# Reshaping a minibinder against a Pcc1-like subunit

A leucine sits in a loop of the KEOPS complex Pcc1-like subunit from Haloferacales, and side chains of a 63-residue minibinder gather around it. Nearby, a binder loop pairs its backbone with a target strand.

Target sequence: MAVHPCHRATDVALRLAVPRDAAGDLHAGIRATIAGRDGVDVETVDVVALRPRLNDLTVTVDASIRLAPGVEVDDLSETVGIHEARPR

Starting binder: PNELEAEREEMRRLRRILRWLRRHVKDLLRRQPNVKVEVDAPELTPEEKVMISFYVKIMKEDQ

All structures and binding effects here come from computation rather than measurement. Each trial alters the incumbent, the best binder so far.

## Trial 1: W20M, L28I, K36P, E61A

Binder Trp20 rests on target Arg20, and Leu28 on target Val47 and Leu50. Lys36 pairs its backbone with target Val48 and Leu50, while binder Glu61 has no steady contact.

For this variant, the predicted strength of binding grows, making it the incumbent. Met20 reaches target Pro52, Asp56 and Leu57 as well as Arg20, and Ile28 adds target Leu26. Pro36, lacking an amide hydrogen, loses the bond to target Val48. Flexible methionine may fit better than a rigid ring, but no change is tested alone.

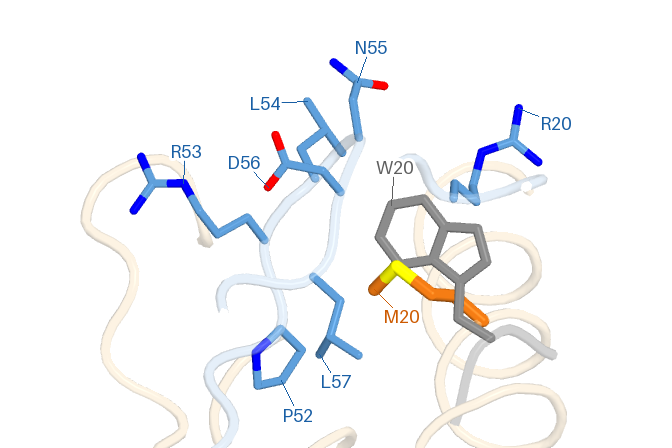
W20M (old side chain gray, new orange) near target Arg20, Pro52, Asp56 and Leu57 (blue). These views use one predicted model apiece and draw its polar contacts as dashes; the text goes by what most predictions agree on, which may be fewer bonds.

## Trial 2: R16K, R23M, E43V

Binder Arg16 lies near the like-charged target Arg20, and Arg23 hydrogen-bonds to the backbone of target Ala22. Glu43 forms a salt bridge with target Arg53 and bonds to the backbone of the target's loop leucine, Leu54.

The computed effect on binding, judged against the incumbent, is a large reduction. No reliable complex emerges. Losing the polar groups at binder positions 23 and 43 is a plausible cause.

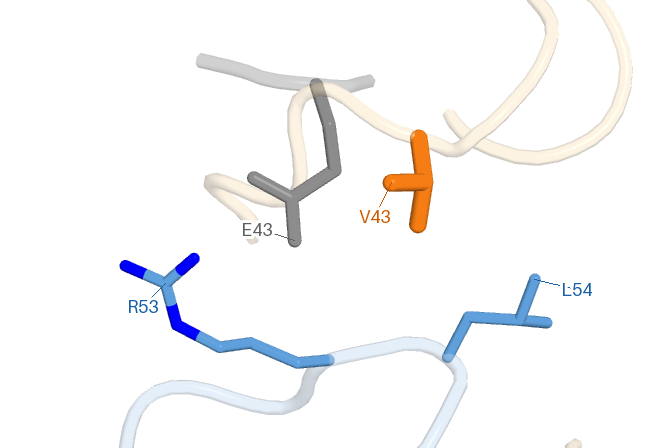
E43V beside target Arg53 and Leu54.

## Trial 3: Q32S, V35F, E43N

Binder Gln32 hydrogen-bonds to target Asp46 and Val47, Val35 touches target Val47, Ala49 and Leu50, and Glu43 pairs with target Arg53.

Per the model, these changes probably lower affinity sharply. The binder cannot be placed with confidence. Asparagine lacks glutamate's charge, serine has less reach, and phenylalanine may crowd the strand.

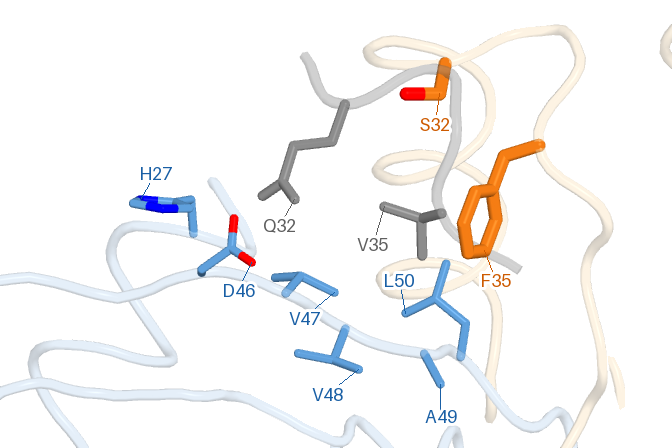
V35F and Q32S, laid onto the incumbent's pose, near target Asp46, Val47 and Leu50.

## Trial 4: R19E, I28L, P36K

Binder Arg19 has no steady partner. Ile28 touches target Leu26, Val47 and Leu50, and Pro36 lies against target Val48 and Ala49.

Relative to the incumbent, the changes leave the modelled association about the same, and are not kept. Leu28 has the same partners. Lys36 regains the backbone bond to target Val48, perhaps offset by packing lost at binder Val25 and Val37.

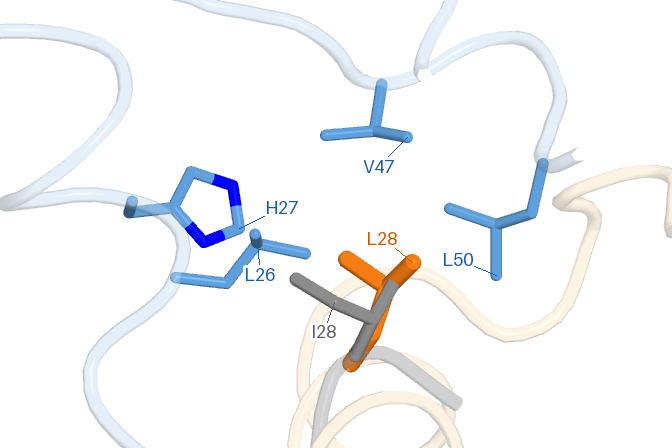
I28L among target Leu26, His27, Val47 and Leu50.

## Trial 5: H24L, E38I, I58E

Binder His24 bonds to the backbone of target Ala22. Glu38 pairs its backbone with target Leu50 and its charge with target Arg51. Binder Ile58 makes no lasting contact.

This variant, modelled with the target, is seemingly a stronger binder and becomes the incumbent. Leu24 touches target Ala22 and Leu57, while Ile38 keeps the backbone pairing and leans on target Arg51. Nonpolar packing may repay the lost polar bonds, though the credit cannot be divided.

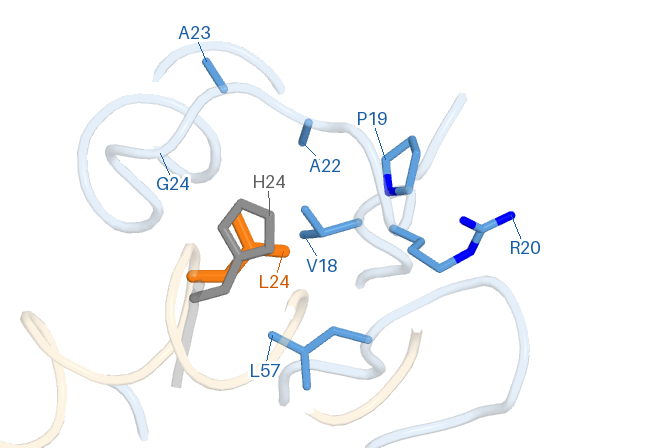
H24L near target Ala22 and Leu57.

## Trial 6: R13H

Binder Arg13, in the first helix, lies against target Leu54.

The R13H variant brings no predicted gain or loss, so the incumbent stays. His13 still touches that leucine, suggesting that this contact does not need arginine's charge.

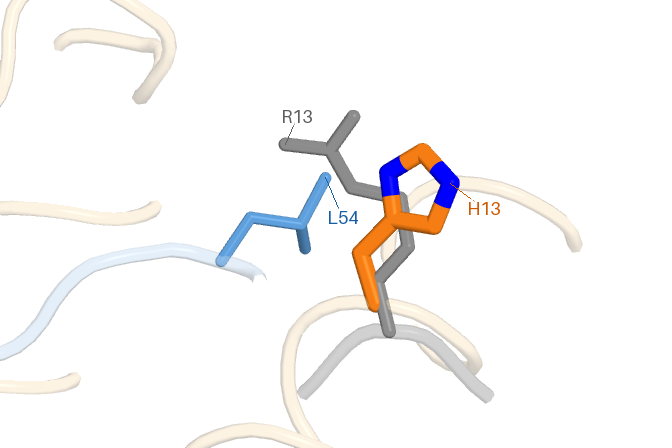
R13H beside target Leu54.

## Trial 7: E43G

Binder Glu43 reaches from its loop to the charge of target Arg53 and the backbone of target Leu54.

For the E43G variant, the predicted strength of binding shrinks. Glycine only grazes the leucine, and both salt bridge and hydrogen bond disappear. This lone change suggests that losing Glu43 also contributes to the setbacks in trials 2 and 3.

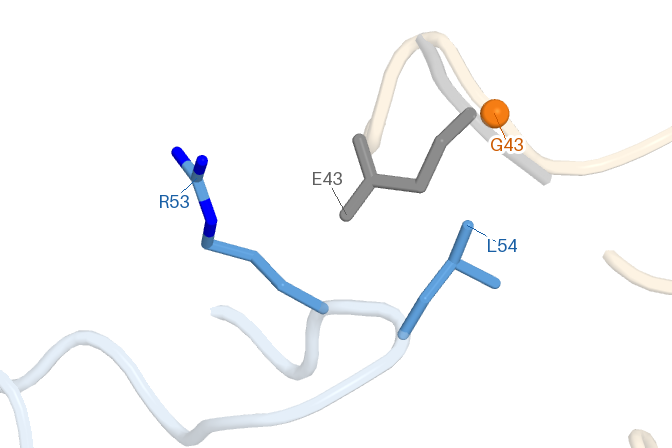
E43G next to target Arg53 and Leu54.

## Trial 8: I17V, L24Q, V25A, D62A

Binder Ile17 touches target Leu54, Leu24 meets target Ala22 and Leu57, and Val25 meets target Leu50 and Leu57. Binder Asp62 has no steady contact.

The expected effect on binding, judged against the incumbent, is a reduction. Val17 keeps its partner, but Gln24 and Ala25 hardly reach the target. Thinner hydrophobic packing along the helix is the likely cost.

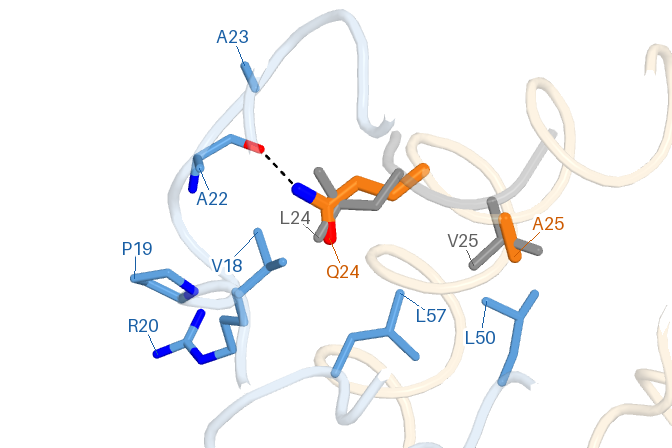
L24Q and V25A near target Ala22, Leu50 and Leu57.

## Trial 9: R23L

From the first helix, binder Arg23 hydrogen-bonds to the backbone of target Arg20 and Ala22.

Per the model, R23L probably lowers affinity. Leu23 merely brushes target Ala23. Its side chain cannot donate hydrogen bonds, which this target loop appears to reward.

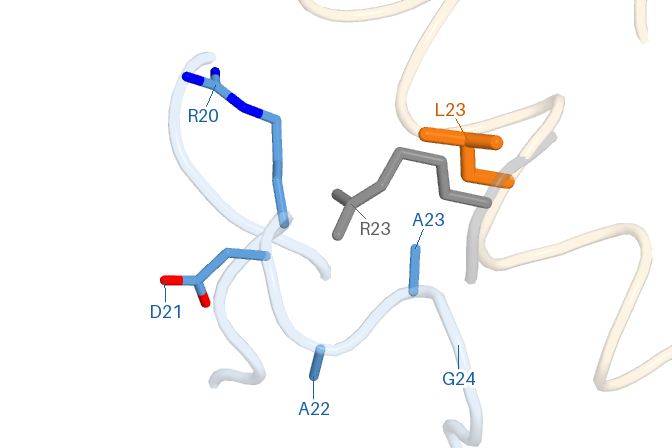
R23L beside the target stretch from Arg20 to Gly24.

## Trial 10: I38M

Binder Ile38 pairs its backbone with target Leu50 and rests against target Arg51.

Relative to the incumbent, I38M greatly weakens the predicted association. Met38 keeps both interactions, so local contacts do not explain the drop. Farther away, binder Met20 loses target Pro52 and binder Arg23 loses its bond to target Ala22, hinting at a wider disturbance.

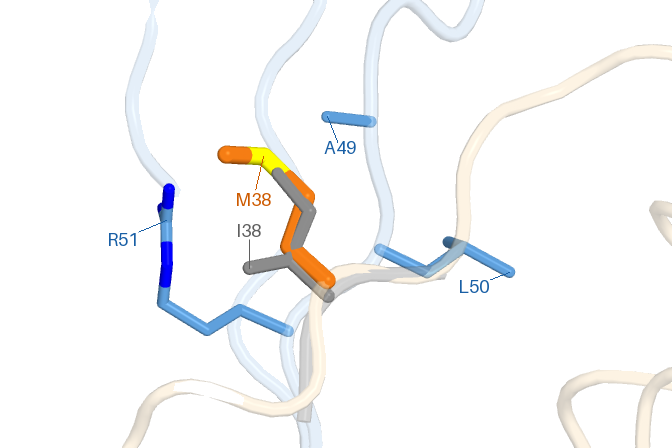
I38M near target Ala49, Leu50 and Arg51.

## Trial 11: I38E

The same binder isoleucine, alongside target Leu50 and Arg51, returns to its original glutamate.

The I38E variant, modelled with the target, is seemingly a far weaker binder, with no dependable placement. Glu38 forms a salt bridge in an earlier incumbent, so its cost here probably depends on the other changes from trial 5.

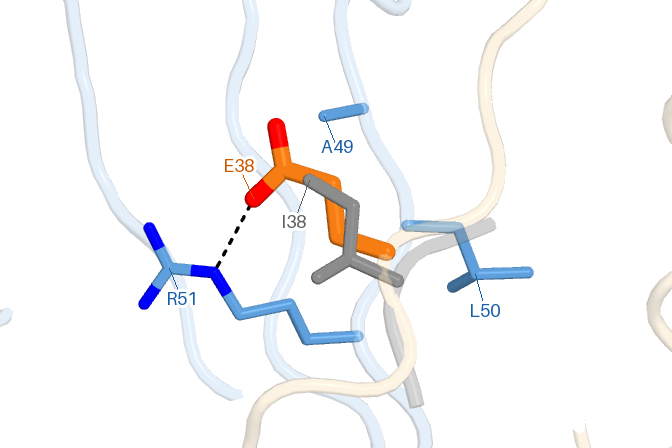
I38E beside target Leu50 and Arg51.

## Trial 12: L44F

Binder Leu44, in the loop, only skims target Pro52.

The L44F variant shows no clear gain or loss in computed binding and is set aside. Phe44 lies against target Pro52, Arg53 and Leu54, a reminder that added contact need not improve a design.

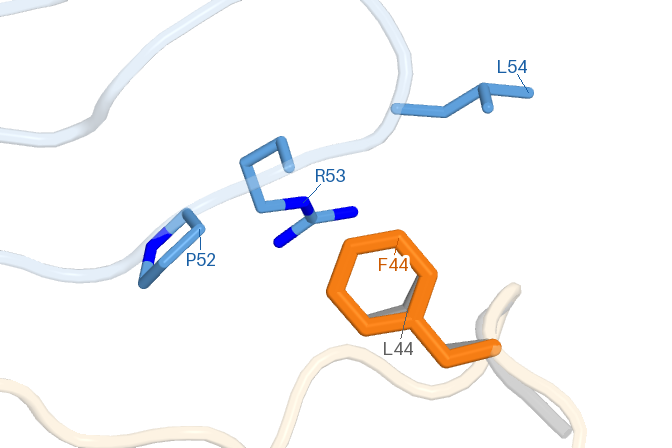
L44F near target Pro52, Arg53 and Leu54.

## Trial 13: V35Y, I38W, A41F

Binder Val35 touches target Val47, Ala49 and Leu50. Ile38 rests on target Arg51, and Ala41 on target Arg53.

For this variant, the predicted strength of binding shrinks drastically, and no trustworthy complex appears. Three aromatic side chains may be too bulky for a loop running so close to the target.

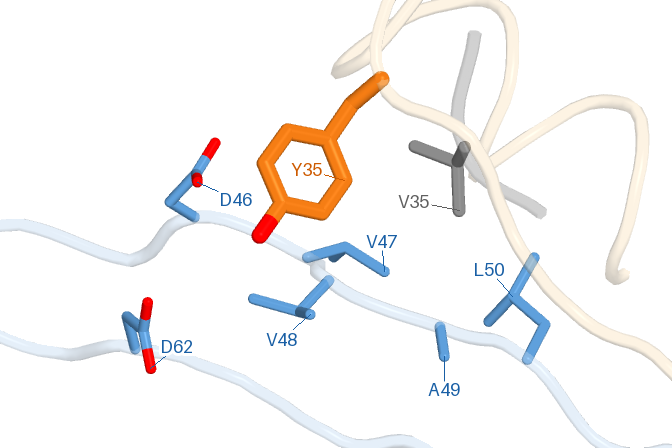
V35Y, laid onto the incumbent's pose, near target Val47, Ala49 and Leu50.

## Trial 14: I28L

Binder Ile28, in the first helix, touches target Leu26, His27 and Val47.

The computed effect on binding is an improvement, and this variant becomes the incumbent. Leu28 settles against target Val47 and Leu50. Binder Arg23 gains a bond to the backbone of target Gly24, while binder Gln32 loses its contacts. Leucine may seat the helix better here. The same change is part of the neutral trial 4, so context apparently matters.

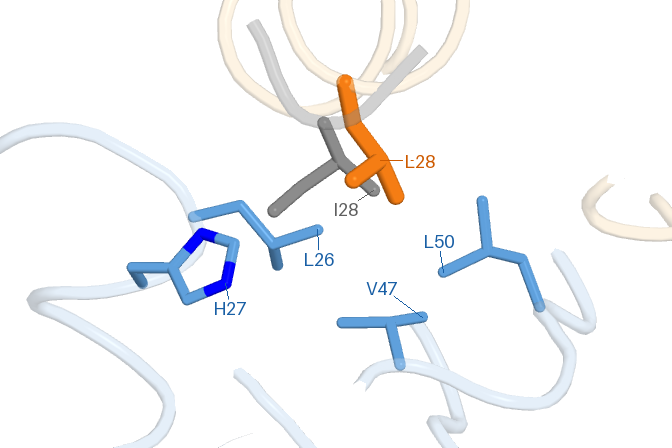
I28L with target Leu26, His27, Val47 and Leu50.

## Trial 15: I17E

Binder Ile17 makes a hydrophobic contact with target Leu54.

Per the model, I17E probably lowers affinity severely. The binder shifts, Glu17 engages target Arg20 instead, and binder Arg13 also leaves target Leu54. Since both isoleucine and valine maintain the contact, the likely problem is a charge facing a nonpolar surface.

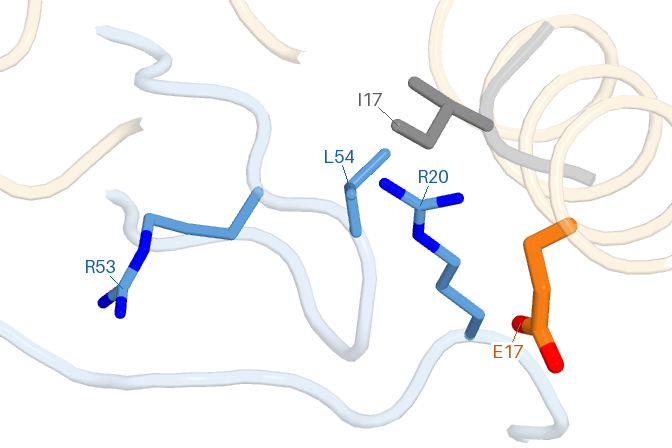
I17E near target Arg20, Arg53 and Leu54.

## Trial 16: V37A, I38V, E43D, L44F

Binder Val37 touches target Leu50 and Pro52, and Ile38 lies along target Leu50 and Arg51. Glu43 holds target Arg53 and Leu54, while Leu44 grazes target Pro52.

Relative to the incumbent, these changes greatly weaken the modelled association, leaving the binder's position uncertain. L44F alone is neutral in trial 12, so suspicion falls on the three shortened side chains, without singling one out.

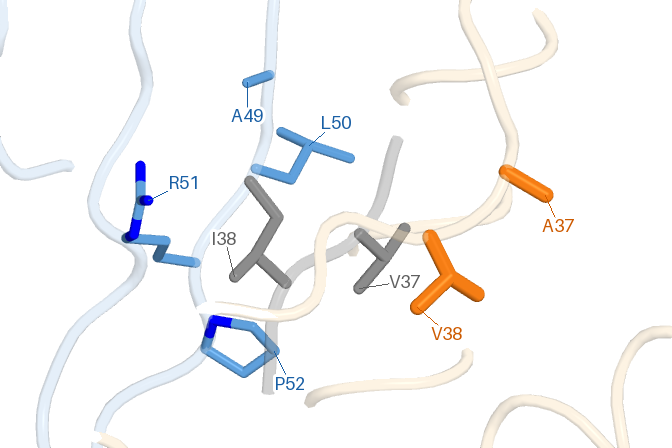
I38V and V37A, laid onto the incumbent's pose, near target Leu50, Arg51 and Pro52.

## The resulting design

The best design comes from trial 14 and is predicted to bind far better than the start, in a confidently modelled complex. It carries W20M, H24L, K36P, E38I, I58E and E61A, with position 28 back at leucine.

Final binder: PNELEAEREEMRRLRRILRMLRRLVKDLLRRQPNVPVIVDAPELTPEEKVMISFYVKEMKADQ

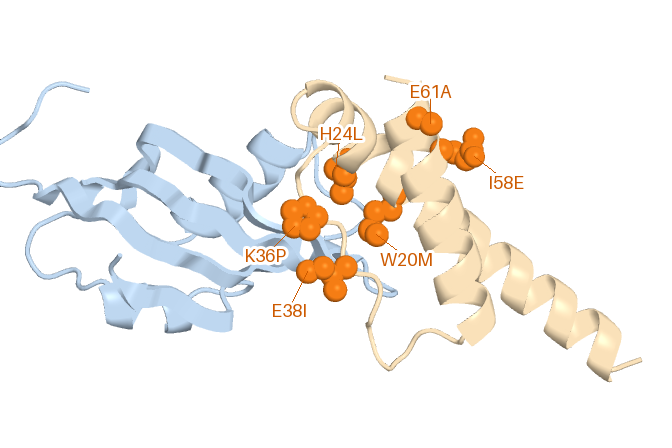
The final complex, with the target pale blue, the binder pale orange and side chains that differ from the start as orange spheres.

## What this target wants

The predictions favor a nonpolar helix face on the binder: Ile17 against target Leu54, Met20 and Leu21 against target Pro52, and Leu24, Val25 and Leu28 over the target patch of Leu26, Val47, Leu50 and Leu57. They also favor a binder loop that pairs with the backbone of target Leu50 and keeps isoleucine at position 38. Polar anchors complete the site, with binder Arg23 donating hydrogen bonds to the target backbone and binder Glu43 meeting target Arg53.

Binder positions 13 and 44 tolerate the single changes tried. The predictions disfavor a negative charge at 17, removal of either polar anchor, and combined changes that thin the hydrophobic face, shorten the loop's side chains or load the loop with aromatics.